# A nanobody against a helix and loop of GfV-B65-ORF1

An arginine sits where a helix gives way to a loop in GfV-B65-ORF1, an Ichnoviriform protein. It offers a binder three things at once: a positive charge, a long side chain to pack against, and a backbone available for hydrogen bonding. The binder considered here was a nanobody of 126 residues. All structures and binding outcomes described below came from computation, and none was measured.

Target sequence, possibly one domain of the protein: MIICLSLFFRSSIATMSGHLGGSEWVDKLVADIIACDNELQAYTQLEKIGTDEKIKMATIRAKKEMLIVELRRAVRFWSVVPAYIKDIILSSTM

Starting nanobody: QVQLQESGGGLVMTGGSLRLSCAVSGRTSSIYAMAWFRQAPGKEREFVSGMFLDDGATYSADSVKDRFTISRDKTKNTVYLQMNSLKPEDTAVYYCAADSSQLAININDESYYNYWGQGTQVTVSS

Co-folded model of the target and the binder:
């Protein structure tokens, strides 16, 4: 298994790396964070959560945390940051 | 529990230079972002320049970006504002501010900063 934290963004970040900055990059980051939340919520619907599911959920949470780091960096110099983006960022650091 | 003390202000001629210092004491390891703001008489306080301390990234307002530089000396717990090519419109009280709560998302929003110095006067004469 490839070390996920150093490479866990290889598919998502690689797709976005050719278009760094701007509102399209931020929109993609937000969409990917929402997708992580949807995947995690799908696991809460299972009757049983075994060791394999717990590992996958932890991987998704680690991916989400890295996406939030990138989102913070993408908006840190914006004049105005929309409230929904602030909510996403602050819920992860508070 | 964080204290900020500005220094380095004074009177300078148009075209001159000053370096402001912001000495930081107390629980300095908790600081996420620092910034300089200024307020001219009769005007609202405005952002000048800021730094995120986790990676050292900086940003300056367009009106000063070619003339002012923010920097940090970690060994002295001091943040600086180097001001070059000063103009009369730069006359203001300059404030150092710090965010110790990781609330700063965009560097220029003064509402994120929970610690403030008392300010130092900069006067640029023609």
């Amino acid at each position: 298994m490839i070390i996920c934290l150093s490479l866990f963004f290889r598919s998502s970040i690689a797709t976005m790396s050719g278009h760094l900055g701007g509102s399209e990059w931020v929109d993609k980051l937000v969409a990917d964070i929402i997708a992580c939340d949807n995947e995690l919520q799908a696991y809460t619907q299972l009757e049983k959560i075994g060791t394999d599911e717990k590992i996958k959920m932890a991987t998704i949470r680690a991916k989400k945390e890295m996406l939030i780091v990138e989102l913070r960096r993408a908006v840190r110099f914006w004049s105005v940051v929309p409230a929904y983006i602030k909510d996403i960022i602050l819920s992860s650091t508070m | 529990q964080v204290q900020l003390q500005e220094s380095g202000g004074g009177l300078v001629m148009t075209g001159g230079s000053l370096r402001l210092s912001c000495a930081v004491s107390g629980r300095t390891s908790s600081i996420y972002a620092m910034a300089w703001f200024r307020q001219a008489p009769g005007k609202e306080r405005e952002f000048v320049s800021g730094m995120f301390l986790d990676d050292g990234a900086t940003y300056s307002a367009d009106s000063v970006k070619d003339r002012f530089t923010i920097s940090r000396d970690k060994t002295k717990n001091t943040v600086y504002l180097q001001m070059n090519s000063l103009k009369p419109e730069d006359t203001a009280v300059y404030y150092c501010a710090a965010d110790s709560s990781q609330l700063a998302i965009n560097i220029n929003d003064e509402s994120y900063y929970n610690y403030w110095g008392q300010g130092t006067q900069v006067t640029v004469s023609s």

Residues are numbered sequentially along each chain, without an antibody numbering scheme. The arginine was the target's R76, in a helix with R72 and R73. The target's F77 to V81 formed the loop, and K86, I89, L90 and T93 made up a further helical stretch.

The nanobody reached this site with two loops. In CDR2, D54 and D55 formed salt bridges with R76, F52 packed against R76 and F77, and Y59 lay against F77. In CDR3, Q102 and A104 made backbone hydrogen bonds to R72, I105 met a largely hydrophobic patch, N106 and I107 held the junction of helix and loop, and Y112 hydrogen-bonded to K86.

Every substitution was made in the nanobody. Each trial was built on the best design so far, called the reference, and compared with it.

## CDR3 and the flanks of the site

In trial 1, S101N was predicted to leave binding about the same. Neither serine nor asparagine made a lasting contact with the target from this CDR3 position, so exchanging one small polar residue for another probably had little to disturb. The starting design remained the reference.

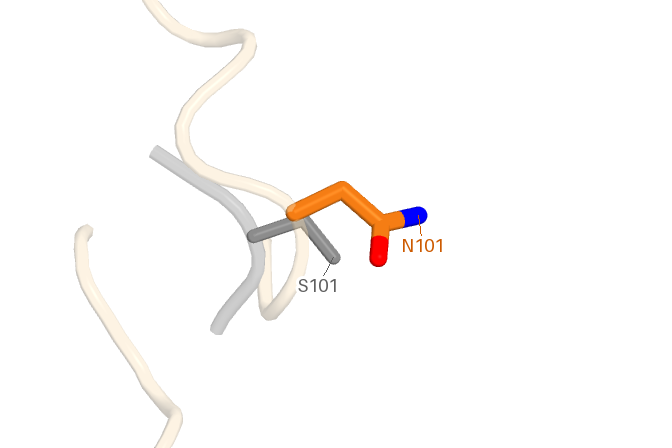
S101N, with no target residue near enough to draw; the close-ups show the old side chain in gray, the new one in orange and target residues in blue. Each close-up shows one of several predicted models, with close polar atoms joined by dashes; the discussion ignores those that don't recur across predictions.

Trial 2 tested N106T, which was predicted to diminish binding. The asparagine had hydrogen-bonded to the backbone of the target's W78 and S79 while packing against V81. Threonine is shorter and lacks the amide, so it may have been unable to reach that backbone. The variant could not be placed reliably on the target and was dropped.

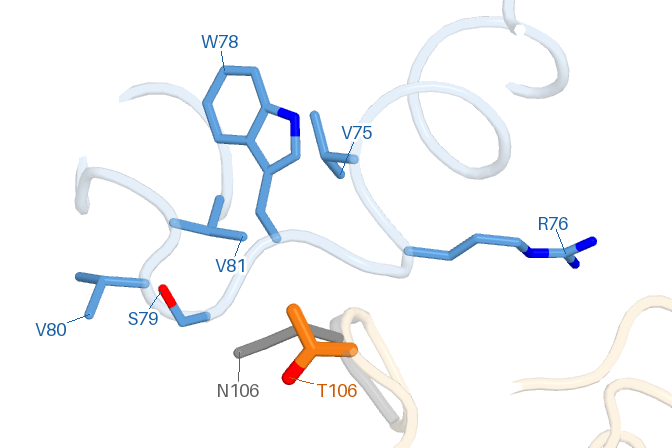
N106T beside the target's V75, R76 and W78 to V81.

Trial 3 combined Y59E in CDR2 with Q102Y in CDR3, and the pair was predicted to boost binding. E59 still lay against the target's F77. Y102 kept the backbone hydrogen bond to R72 and added packing against R72 and T93, a natural role for a broad aromatic ring. Elsewhere, the nanobody's A57 gained contact with F77, and its N108 gained a hydrogen bond to the backbone of S79. Neither substitution was tested alone, so the credit could not be divided. Both entered the reference.

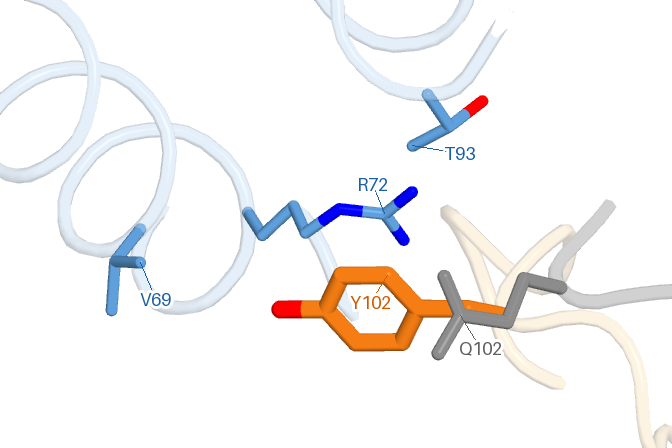
Q102Y with the target's V69, R72 and T93.

## The charged contacts

With D55N, in trial 4, the nanobody was predicted to bind far more weakly. In the reference, D55 of CDR2 formed salt bridges with the target's R73 and R76. Asparagine has nearly the shape of aspartate but no charge, which suggested that the negative charge was what mattered between these arginines. No dependable model of the complex emerged, and D55 was retained.

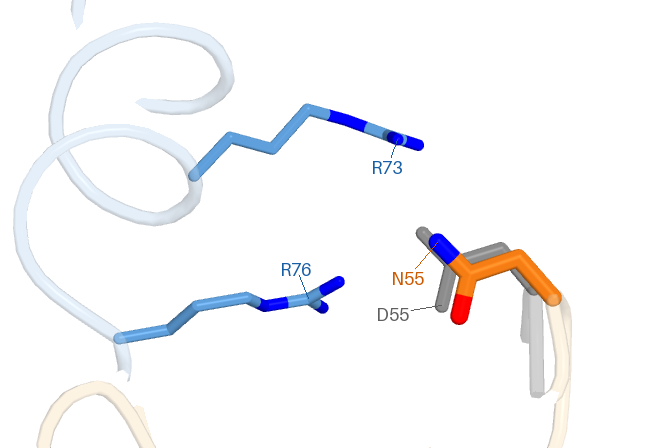
D55N, overlaid on the pose of the earlier design, with the target's R73 and R76.

D109H, the substitution in trial 5, was predicted to be harmful. The CDR3 aspartate had formed a salt bridge with the target's K86, whereas histidine made no persistent contact. A mostly neutral ring is a poor replacement for a carboxylate beside a lysine, and the lost pairing was the likely cause. The reference kept D109.

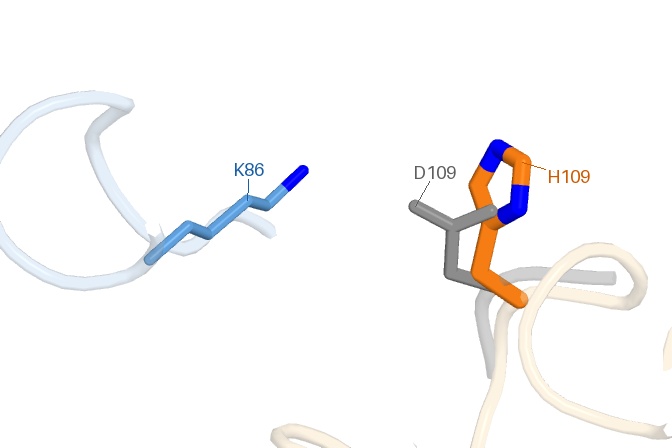
D109H and the target's K86.

In trial 6, D55E was predicted to be harmless, though no improvement. Glutamate preserved the salt bridges with R73 and R76 despite its extra methylene group. Set beside D55N, this implied that the flexible arginines could accommodate a change in length more readily than a loss of charge. The reference was unchanged.

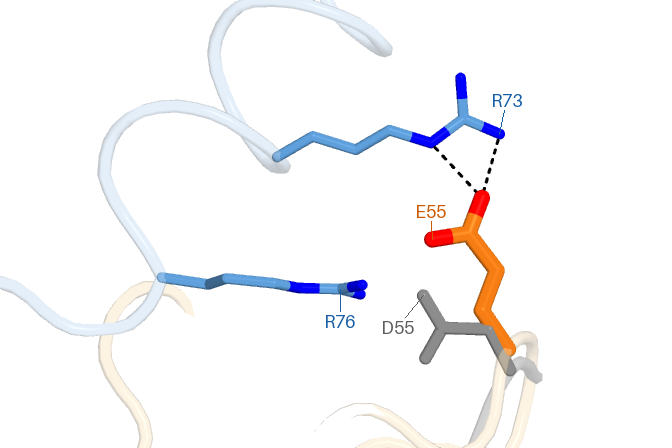
D55E with the target's R73 and R76.

## Around the arginines and F77

Trial 7 introduced A57M and A104Q together and was predicted to diminish binding sharply. A57 of CDR2 had rested against the target's F77, and A104 of CDR3 had made a backbone hydrogen bond to R72. Both replacements were considerably longer than alanine, so crowding at either position was plausible. The variant's placement was too uncertain to show which was responsible, and neither was kept.

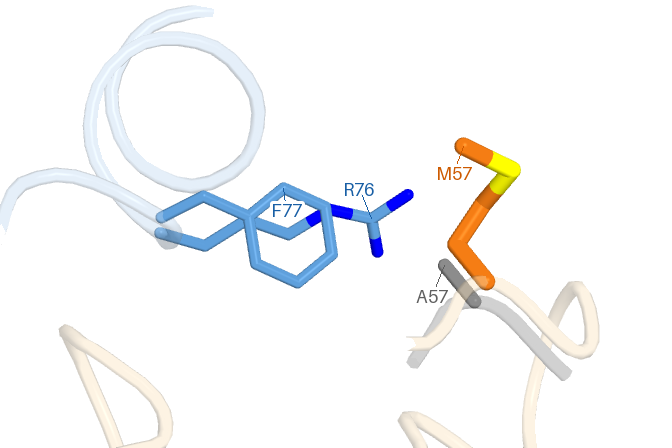
A57M near the target's R76 and F77.

E59V and N108T, paired in trial 8, were predicted to be very harmful. E59 had packed against F77, and N108 had hydrogen-bonded to the backbone of the target's S79. The shorter, branched replacements might have fallen short of those partners or strained their own loops. With no trustworthy pose and no separate tests, the effect could not be assigned to either. Both were discarded.

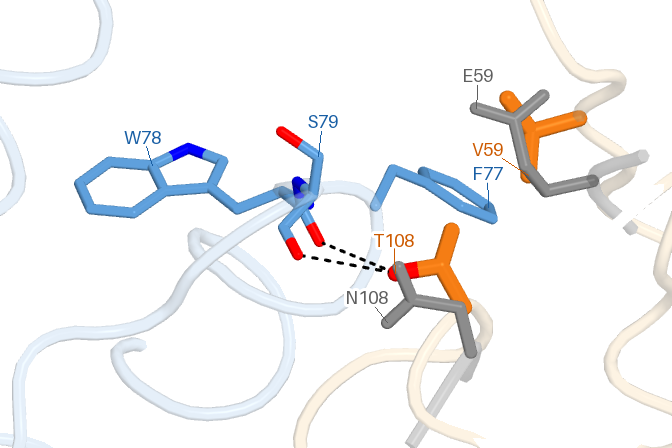
N108T and E59V with the target's F77, W78 and S79.

The D55T variant of trial 9 was predicted to bind much more weakly. Threonine can form hydrogen bonds but cannot replace salt bridges to R73 and R76, and the complex was not modelled with confidence. Both neutral replacements at this position had now fared badly while the acidic one was tolerated, strengthening the inference that charge was required. D55 stayed.

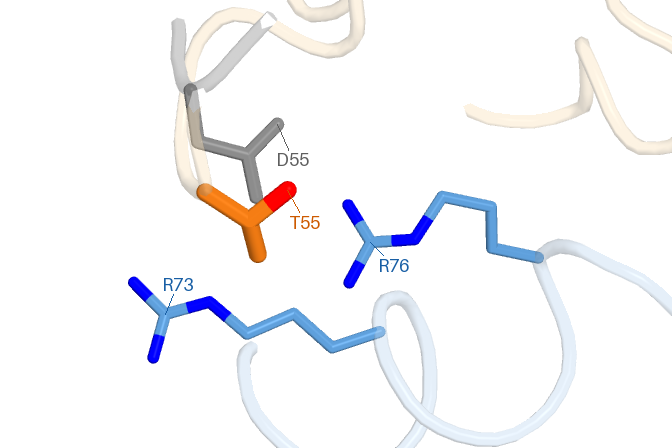
D55T beside the target's R73 and R76.

In trial 10, F52Q was predicted to diminish binding greatly. The CDR2 phenylalanine had packed against both R76 and F77, neighbours that suit an aromatic ring because it can lie along an arginine and meet another ring. Flexible, polar glutamine probably could not supply that surface. This variant also lacked a reliable pose and was set aside.

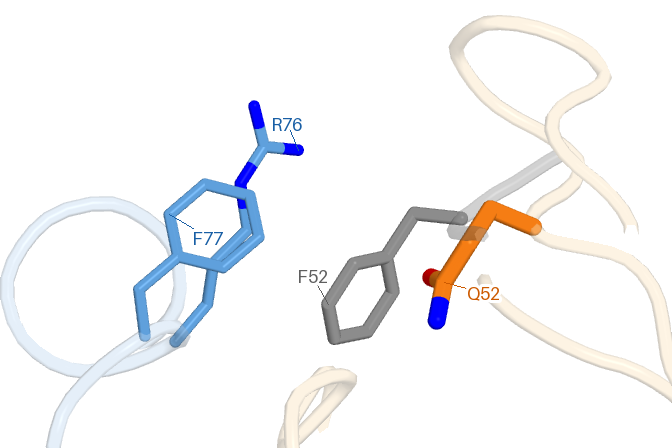
F52Q with the target's R76 and F77.

Trial 11 made the substitution I107Q, and the nanobody was predicted to bind more weakly. I107 of CDR3 had packed against F77 and shared a backbone-to-backbone hydrogen bond with R76. Glutamine only grazed R76, and the nanobody's F52 lost its contact with F77 as well. The isoleucine side chain therefore seemed to steady both its own backbone and the neighbouring hydrophobic cluster. It was retained.

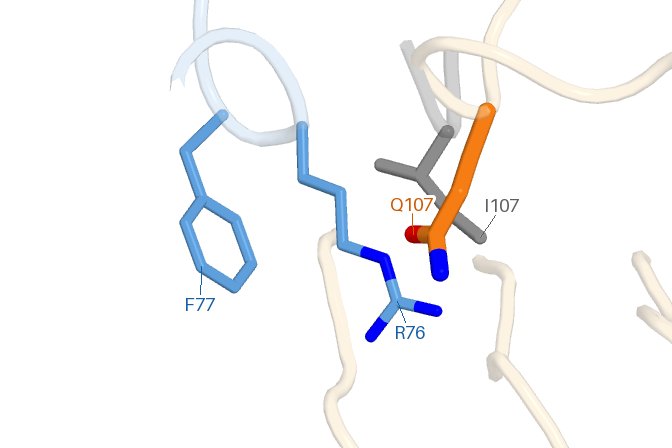
I107Q with the target's R76 and F77.

A104Y, in trial 12, was predicted to be strongly harmful. Alanine had engaged R72 through its backbone, a bond that tyrosine could in principle also make, yet the variant gave no credible pose. The contacts did not explain this, although a bulky ring might have distorted CDR3. The substitution was not carried forward.

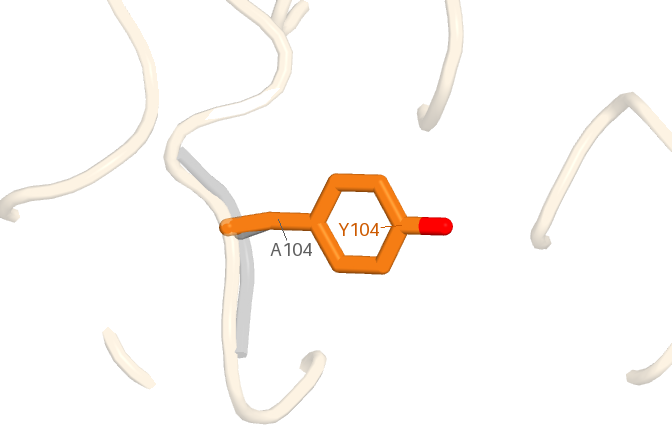
A104Y, with no target residue close enough to be drawn.

In trial 13, T58S was predicted to be helpful. Threonine and serine alike only brushed the target's F77 from this CDR2 position, so the contacts offered no explanation. Removing a methyl group may have let the loop settle differently. S58 joined the reference.

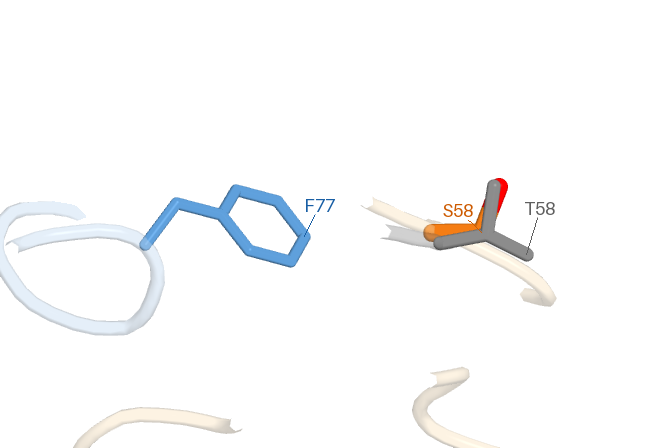
T58S near the target's F77.

## The middle of CDR3

Trial 14 tested A104V, which was predicted to boost binding. Valine kept the backbone hydrogen bond to R72 and added no contact, while the nanobody's N106 lost some packing against R76. The gain was thus not evident from the contacts. One reading, consistent with the tyrosine result, was that a compact branched residue steadied the loop where a large one disrupted it. V104 was carried forward.

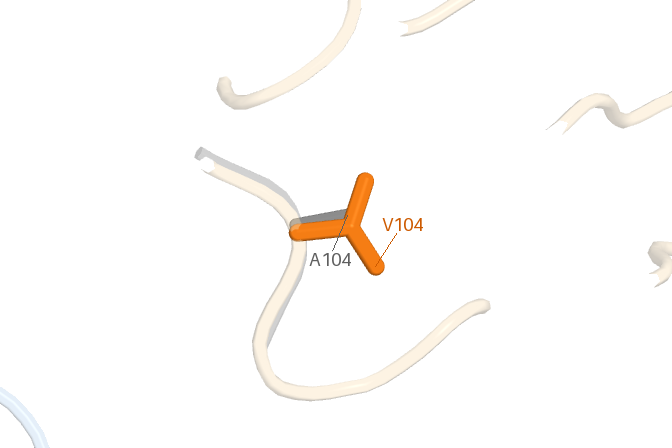
A104V, with no target residue within drawing range.

N106S was predicted to be harmful in trial 15. In the reference, asparagine hydrogen-bonded to the backbone of S79 and packed against V81. Serine made only glancing contact with the target's V75, R76, W78 and V81. As with threonine, a short hydroxyl side chain apparently could not substitute for the reach of the amide, and N106 was kept.

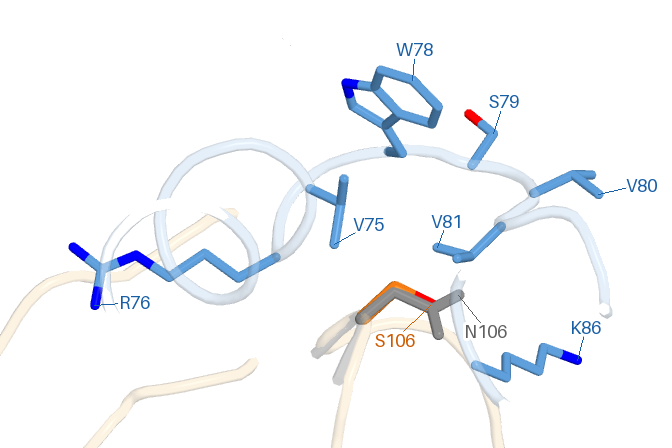
N106S among the target's V75, R76, W78 to V81 and K86.

With I105V, in trial 16, the nanobody was predicted to bind more tightly. Isoleucine had packed against the target's V81, K86, I89 and L90. Valine, smaller by one carbon, gave up K86 but kept the hydrophobic partners. It may simply have fitted the patch more comfortably, though the contacts alone did not establish why. This variant became the reference.

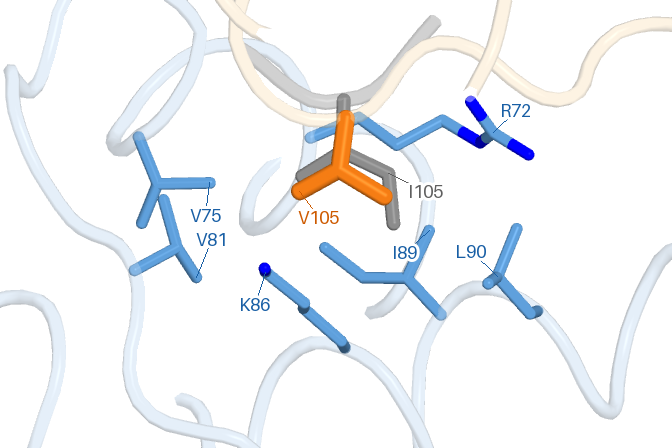
I105V with the target's R72, V75, V81, K86, I89 and L90.

## The interface as a whole

The best design carried T58S, Y59E, Q102Y, A104V and I105V. It was predicted to bind far more tightly than the starting nanobody, and its interface was modelled with confidence.

Final nanobody: QVQLQESGGGLVMTGGSLRLSCAVSGRTSSIYAMAWFRQAPGKEREFVSGMFLDDGASESADSVKDRFTISRDKTKNTVYLQMNSLKPEDTAVYYCAADSSYLVVNINDESYYNYWGQGTQVTVSS

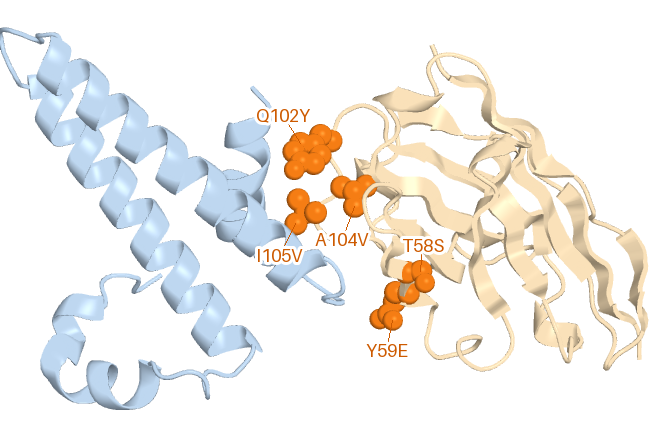
The whole final complex, with the target in pale blue, the nanobody in pale orange and the side chains that differ from the start as orange spheres.

The predictions favored a binder that answers this target's positive charges with acids: aspartate or glutamate at position 55 for R76, and aspartate at 109 for K86. Around the target's F77 they favored the aromatic F52 and the hydrophobic I107. The backbone of the target's loop was best served by asparagine at 106, with N108 bonding alongside it, and the patch of V81, I89 and L90 suited a compact valine at 105.

Near the target's R72, the predictions favored valine at 104 and tyrosine at 102, the latter tested only together with E59. Serine at 58 was also preferred, for no clear structural reason. The changes to avoid, on this computed evidence, were neutralizing the acids at 55 or 109, putting polar glutamine at 52 or 107, shortening the side chain at 106, and placing a bulky ring at 104.